Interviewer: What is the target?

Designer: A flavodoxin family protein from Pseudomonadota, possibly just one domain of it. The site spans a helix, neighbouring strands and their loops.

Interviewer: The target sequence is: MNTLVLTAHPNLASSSVNRMWFNALSTVEGVTTRDLMAVGGPEMQFDPAVEQALLREADRIVLQFPFYWYSTPPVLKAWLDQVLLVGFAYGPGGTQLHGKELMLVVSTGGPAESYQSDGINSFSMLEFLAPFQQTALMVGMTYLPPFVLHSAMSRDRTRLNSQ

The starting design, a 78-residue minibinder, is: GVVIKLSDHAKRALAKFTEIFSDFAEEIIEEMKNDENVSDEDIEEEKEYLRDMFMQLSEGLLVLVNEEYREFYRKMNQ

Predicted starting complex, target first:
């Protein structure tokens, strides 16, 4: 099974936890890691032929991103819009993602209990991530339960400095 | 309790991840010990945080690379 991990972090170098996990995954046989910010550059530009070739070879796609403002960093949206095109991901002939798995790996600053109706964030992570579940349904992928890395935002440098 | 069988592939991935994480954690703790503005309580709090991160990241890795663990995770999050 081939897993493609797409990391959509605006500054992966500043996120110790996400960077370390990304680097560890790159050593695993059957796992390909791709730093979308590095590939797309400041203009967040992607060659759809290149990205689609990587997607064709994968059995599972993982989107790894920090949860900023209850959403994704903009580079992930840019990748989705530029790559999941008609004739590839949907519409006539657009069956290339059918049967593949989609999994989100999302890092949050807050603890798990803050993401519920009586928590400070009001909604569960499943509710916040529903647009990705619908995207998976639309393009024919199997949506796996998201994996949430709670309290994992890159705050260790800020914590050390703020003492 | 529940016993999840890890494939040889998953065992190797977890062992490598454990090594990488241990080096990462040791560097952080050593840096804190060398900072006179960091108390012993701060160090213990950071160790607890790093332990929690190790457990979460290990689970995430196993969900990605081990079918039986992924099915367990799927059931627990239904």
């Amino acid at each position: 099974m081939n897993t493609l991990v797409l990391t959509a972090h605006p500054n992966l170098a500043s996120s110790s936890v996400n960077r370390m996990w990304f680097n560890a995954l790159s050593t695993v046989e059957g796992v390909t890691t791709r730093d979308l910010m590095a590939v797309g550059g400041p203009e967040m530009q992607f060659d759809p032929a290149v990205e689609q070739a990587l997607l064709r070879e994968a059995d599972r796609i993982v989107l790894q991103f920090p949860f900023y403002w209850y959403s994704t960093p903009p580079v992930l949206k840019a990748w989705l819009d530029q790559v999941l095109l008609v004739g590839f991901a949907y519409g006539p002939g657009g069956t290339q993602l059918h049967g593949k798995e989609l999994m989100l790996v999302v890092s949050t600053g807050g603890p798990a209990e803050s993401y519920q109706s009586d928590g400070i964030n009001s909604f569960s992570m499943l509710e916040f991530l529903a647009p990705f579940q619908q995207t998976a349904l639309m393009v024919g992928m199997t949506y796996l339960p998201p994996f949430v890395l709670h309290s994992a935002m890159s705050r260790d440098r800020t914590r050390l400095n703020s003492q | 309790g529940v016993v999840i069988k890890l494939s040889d592939h998953a065992k190797r991935a977890l062992a490598k991840f454990t090594e990488i994480f241990s080096d990462f954690a040791e560097e952080i703790i050593e840096e804190m010990k060398n900072d006179e503005n960091v108390s012993d309580e701060d160090i213990e709090e950071e160790k607890e945080y790093l332990r929690d991160m190790f457990m979460q990241l290990s689970e995430g890795l196993l969900v990605l690379v081990n079918e039986e663990y992924r099915e367990f995770y799927r059931k627990m999050n239904q």

How do they meet?

Designer: The binder's first helix lies along the target's Met20, Trp21 and Ala24, its second crosses Trp21, Phe147 and Leu149, and its third reaches Pro145. All structures and binding effects here are computed, not measured.

Interviewer: Call the best design so far the parent. Is the predicted effect of the binder swaps p.Met53Thr and p.Leu64Trp positive, negative or null?

Designer: Strongly negative. Trp64 reaches further than leucine, adding the target's Val5, Val62 and Val105. But Thr53 gives up methionine's packing against target Val17 and Ala152, and binder Leu57 loses Val17 too. Either swap could be responsible.

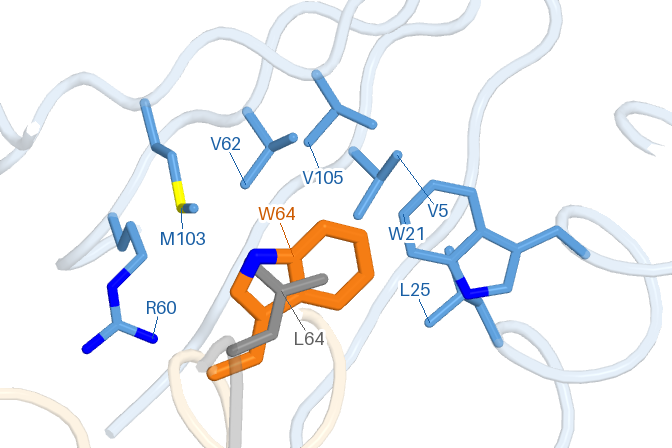
The p.Leu64Trp swap near target Trp21, Leu25 and Val62, with the old side chain gray, the new one orange and target residues blue. These views use one predicted model apiece and draw its polar contacts as dashes; the discussion ignores those that don't recur across predictions.

Interviewer: Is it correct that p.Glu45Lys with p.Tyr49Ala outperforms the parent?

Designer: Incorrect; it is predicted to underperform. Neither residue at 45 holds a steady contact. Tyr49 hydrogen-bonds to the backbone of target Ser151, whereas alanine only grazes target Arg155, so losing tyrosine is the likelier cause.

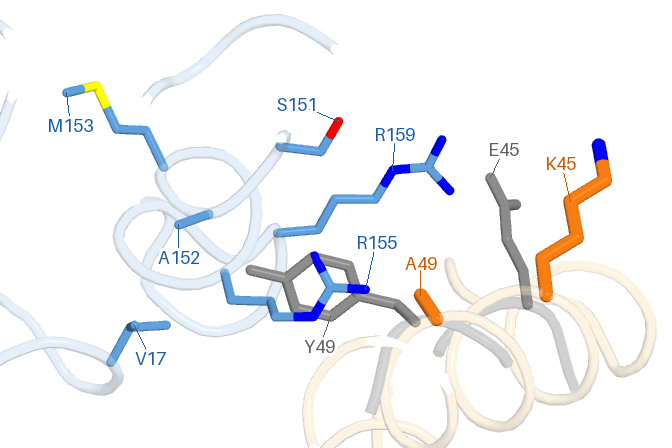
The p.Tyr49Ala and p.Glu45Lys swaps near target Ser151 and Arg155.

Interviewer: Evaluate p.Asn37Arg: better, worse or equivalent?

Designer: Equivalent, as modelled. This loop asparagine has no lasting target contact, and arginine merely brushes target Ser162.

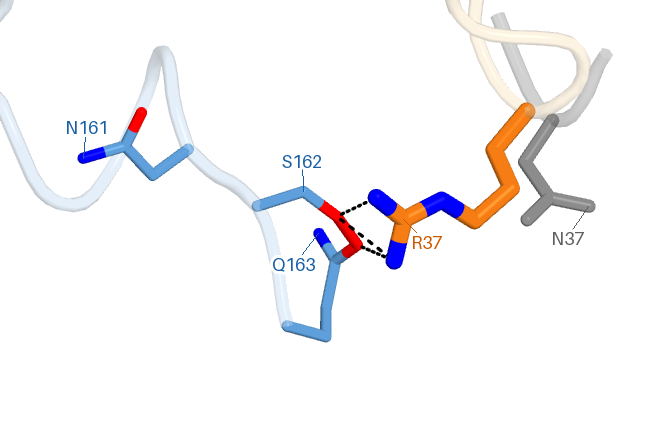
The p.Asn37Arg swap near target Ser162.

Interviewer: Is p.Arg70Asp worse at binding than the parent?

Designer: No, they're predicted to be comparable. Aspartate replaces a like-charge encounter with target Arg60 by a salt bridge. That sounds favourable, but contacts shift elsewhere, with some lost along the binder's first helix, perhaps cancelling the benefit.

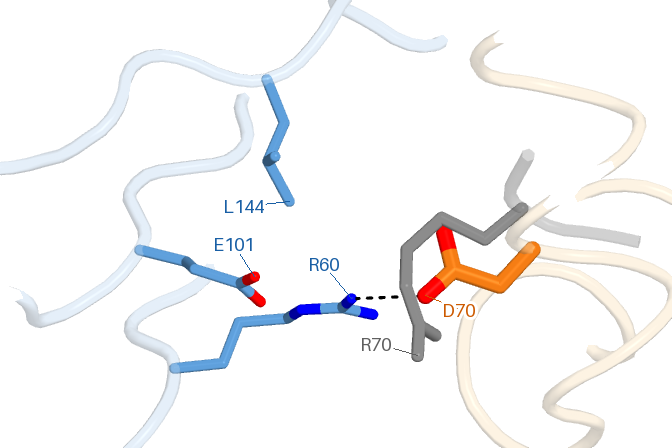
The p.Arg70Asp swap near target Arg60 and Glu101.

Interviewer: Should p.His9Phe with p.Ala13Glu be considered a gain of binding?

Designer: Yes, a predicted gain, and this becomes the parent. Phe9 gives up histidine's hydrogen bond to the backbone of target Glu29 but rests against both Val28 and Glu29. Glu13 keeps alanine's contact with Val28, and binder Lys16 gains a hydrogen bond to the backbone of target Thr27. Better coverage of this edge may help, though neither swap can be credited alone.

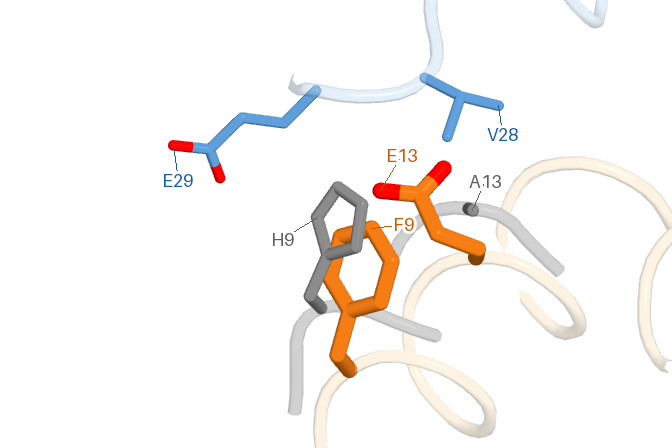
The p.His9Phe and p.Ala13Glu swaps beside target Val28 and Glu29.

Interviewer: In which direction does p.Gly60Leu push binding?

Designer: Sharply upward in the prediction, so it is carried forward too. Glycine, in the binder's second helix, hardly reaches the target's Trp21 and Phe147. Leucine nestles against both, and Val105 as well. It probably fills a hydrophobic hollow, and it also suits a helix better than glycine does.

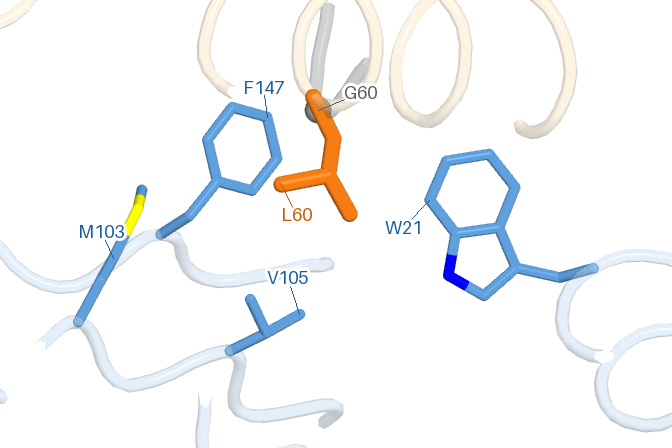
The p.Gly60Leu swap among target Trp21, Val105 and Phe147.

Interviewer: What is the effect of p.Phe9Leu with p.Phe21Tyr on affinity?

Designer: Null, by computation. Leu9 touches target Glu29 as phenylalanine does, and Tyr21 keeps the contact with target Met20. Both roles appear to tolerate similar side chains. The parent stays.

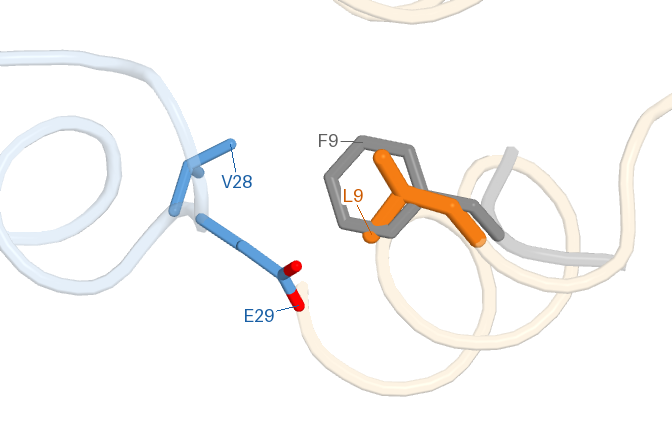
The p.Phe9Leu swap beside target Val28 and Glu29.

Interviewer: Would it be correct to say p.Tyr73Phe beats the parent?

Designer: Incorrect; predicted performance is on par. The hydrogen bond to the backbone of target Pro146 disappears, while the ring still lies against Pro145 and Phe147. The hydroxyl seems dispensable.

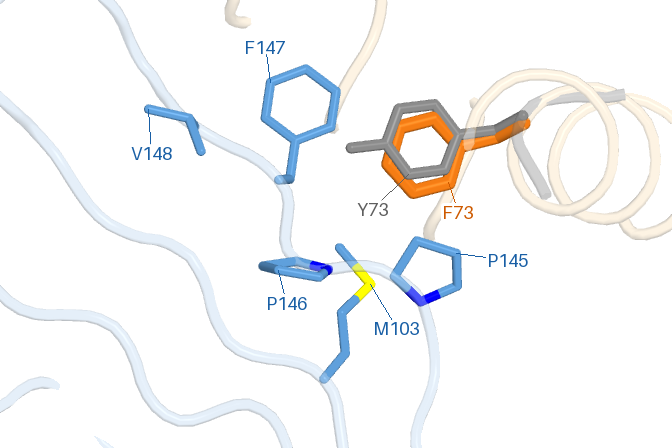
The p.Tyr73Phe swap near target Pro145, Pro146 and Phe147.

Interviewer: How do you rate p.Glu46Gln with p.Leu64Tyr?

Designer: Equivalent in predicted binding. Position 46 makes no steady target contact either way. Tyr64 picks up the target's Val5, Leu25 and Val62, while leucine's backbone hydrogen bond to target Arg60 goes. An aromatic ring can apparently fit here, but extra contacts need not bring a gain.

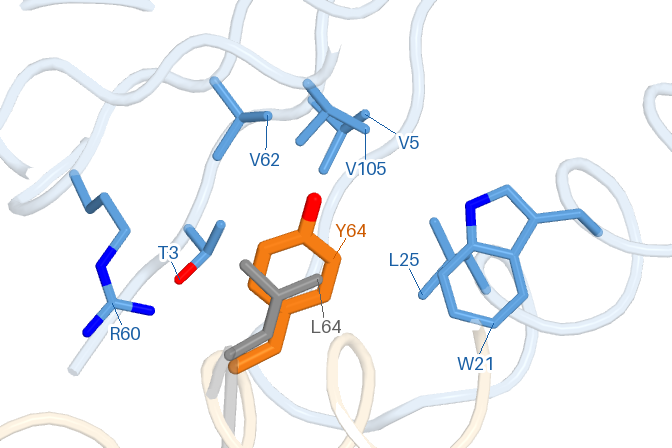
The p.Leu64Tyr swap near target Val5, Leu25 and Val62.

Interviewer: Is p.Tyr49Val with p.Leu60Arg worse than the parent?

Designer: Yes, it is predicted to be worse. In this parent, Tyr49 contacts the target's Val17, Ser154 and Arg155 and bonds to Ala152's backbone; valine only skims Ser154. The binder's new Arg60 keeps leucine's partners and hydrogen-bonds to target Gln64, but puts a charge in greasy surroundings. Both swaps could cost something.

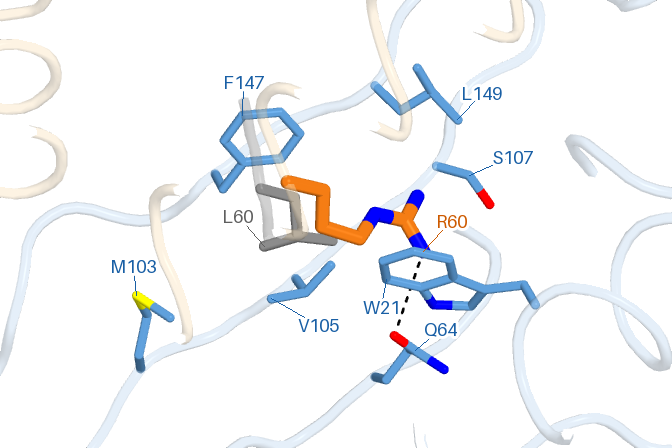
The p.Leu60Arg swap among target Trp21, Gln64, Val105 and Phe147.

Interviewer: Does p.Glu13Leu with p.Glu59Tyr count as a gain of binding?

Designer: No, it loses binding in the model. Leu13 still meets target Val28, and Tyr59 still meets target Phe147. However, binder Lys16 loses its hydrogen bonds to target Thr27. Glu13 may help position that lysine, though the tyrosine could also contribute to the loss.

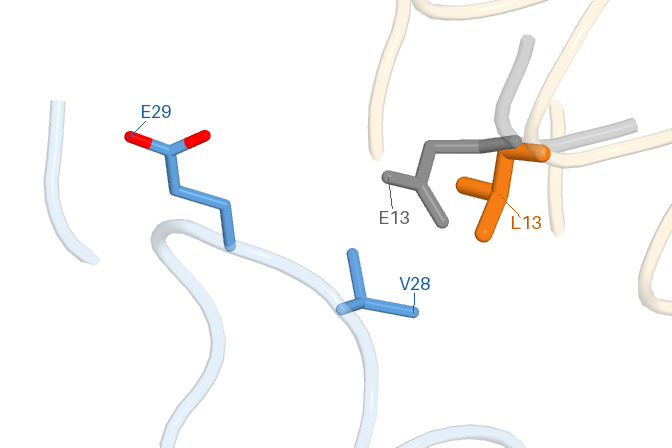
The p.Glu13Leu swap beside target Val28 and Glu29.

Interviewer: Which way do p.Phe17Tyr and p.Leu60Ser push binding?

Designer: Steeply downward, as predicted. Binder Phe17 contacts the target's Met20, Trp21 and Ala24, while tyrosine retains only Ala24. Ser60 stays by target Trp21 and Phe147 but falls short of Val105. Both swaps add a hydroxyl to a hydrophobic patch and thin the packing, which plausibly explains the drop.

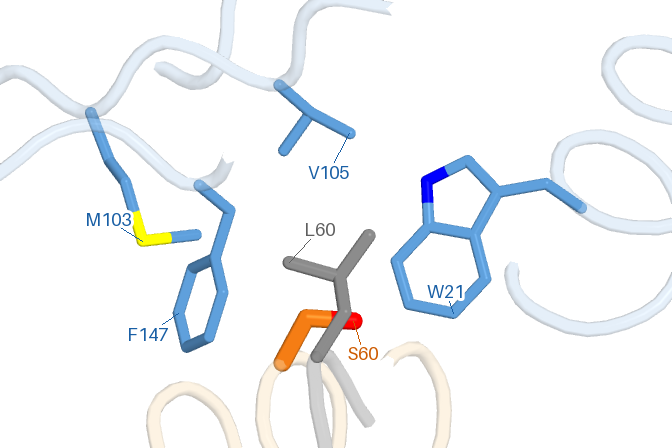
The p.Leu60Ser swap near target Trp21, Val105 and Phe147.

Interviewer: And p.Glu13Ser with p.Leu60Ser: positive, negative or null?

Designer: The predicted effect is strongly negative. Ser60 again misses target Val105, Ser13 scarcely reaches target Val28, and binder Lys16 loses its bonds to target Thr27. Serine at 60 is common to this large drop and the previous one, which casts suspicion on it without isolating it.

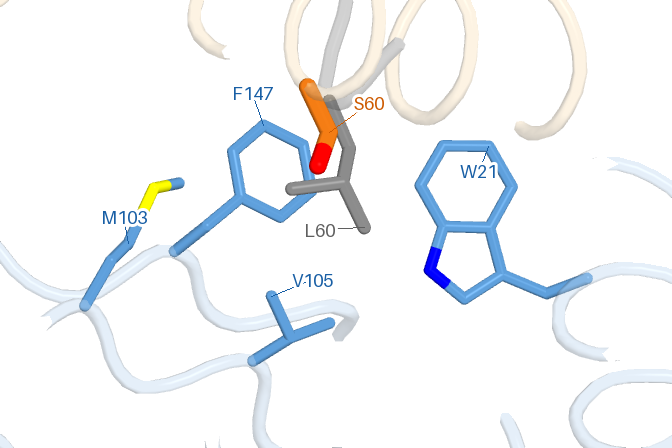
The p.Leu60Ser swap with target Trp21, Met103, Val105 and Phe147.

Interviewer: Is it correct that p.Arg12Glu outperforms the parent?

Designer: Incorrect; the prediction puts them level. Neither side chain steadily engages the target, which probably explains why reversing the charge matters so little.

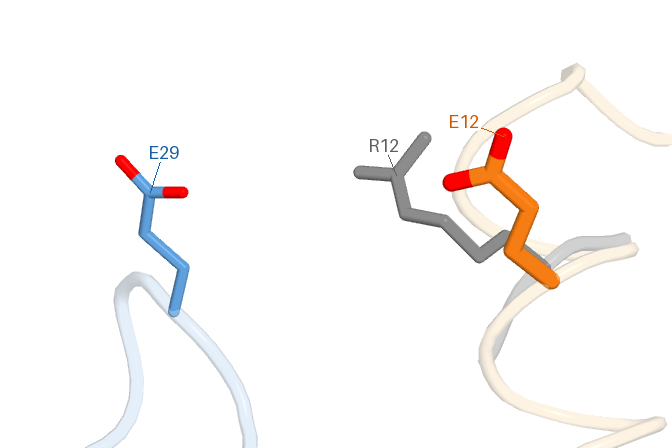
The p.Arg12Glu swap near target Glu29.

Interviewer: Evaluate p.Glu45Ala: better, worse or equivalent?

Designer: Equivalent, computationally. Glutamate and alanine both make only glancing contact with target Arg155, so there seems to be little to lose.

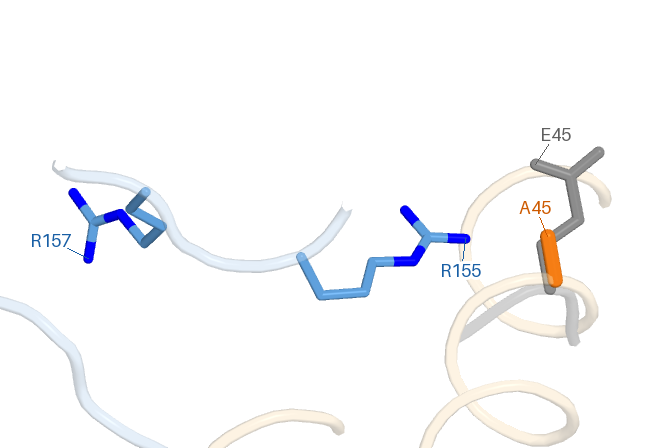
The p.Glu45Ala swap near target Arg155 and Arg157.

Interviewer: Is p.Glu59Lys with p.Tyr73Phe a worse binder than the parent?

Designer: No, they're expected to be comparable. Phe73 again drops the bond to target Pro146 while keeping its ring contacts. Lys59 leans on target Phe147 as glutamate does, suggesting that the side chain's carbon stretch matters more than its charge.

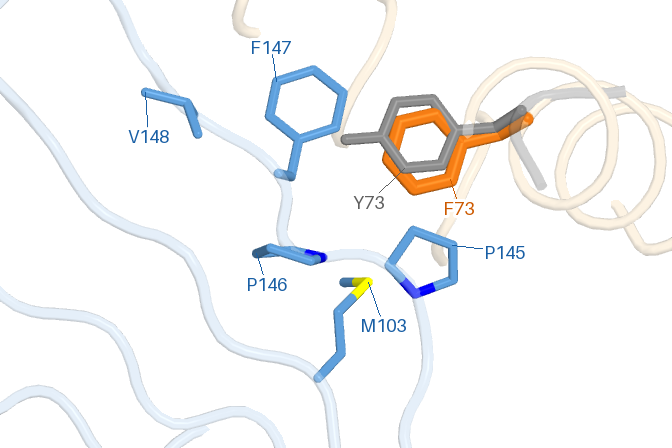
The p.Tyr73Phe swap with target Pro145, Pro146 and Phe147.

Interviewer: Which design is best overall?

Designer: The one carrying p.His9Phe, p.Ala13Glu and p.Gly60Leu. It is predicted to bind far better than the start, with a confidently modelled interface.

Its sequence is: GVVIKLSDFAKRELAKFTEIFSDFAEEIIEEMKNDENVSDEDIEEEKEYLRDMFMQLSELLLVLVNEEYREFYRKMNQ

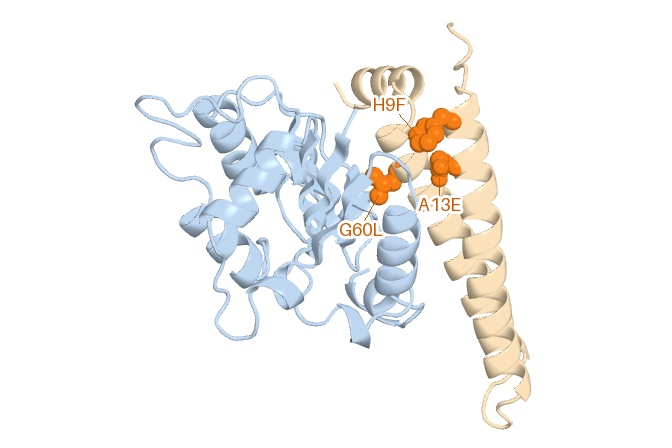
The final complex, with the target pale blue, the binder pale orange and side chains that differ from the start as orange spheres.

Interviewer: So what does this target want from a binder?

Designer: The predictions favour hydrophobic coverage around the target's Trp21. The clearest evidence is for leucine at binder position 60, reaching target Trp21, Val105 and Phe147. Around it, the binder's Phe17, Met53 and Leu57 supply nonpolar packing, while aromatic side chains at 21 and 24 cover target Met20.

At the edges, the predictions favour phenylalanine or leucine at binder position 9, Glu13 with Lys16 beside target Thr27 and Val28, and tyrosine at 49 against the target loop around Ala152. Binder position 73 takes either tyrosine or phenylalanine, and charge changes at 12, 37, 45, 59 and 70 appear tolerated.

They disfavour leaving binder position 60 as glycine. Serine or arginine there, smaller residues at 49 or 53, tyrosine at 17, tryptophan at 64 and replacing Glu13 also look best avoided, although that evidence comes from paired swaps.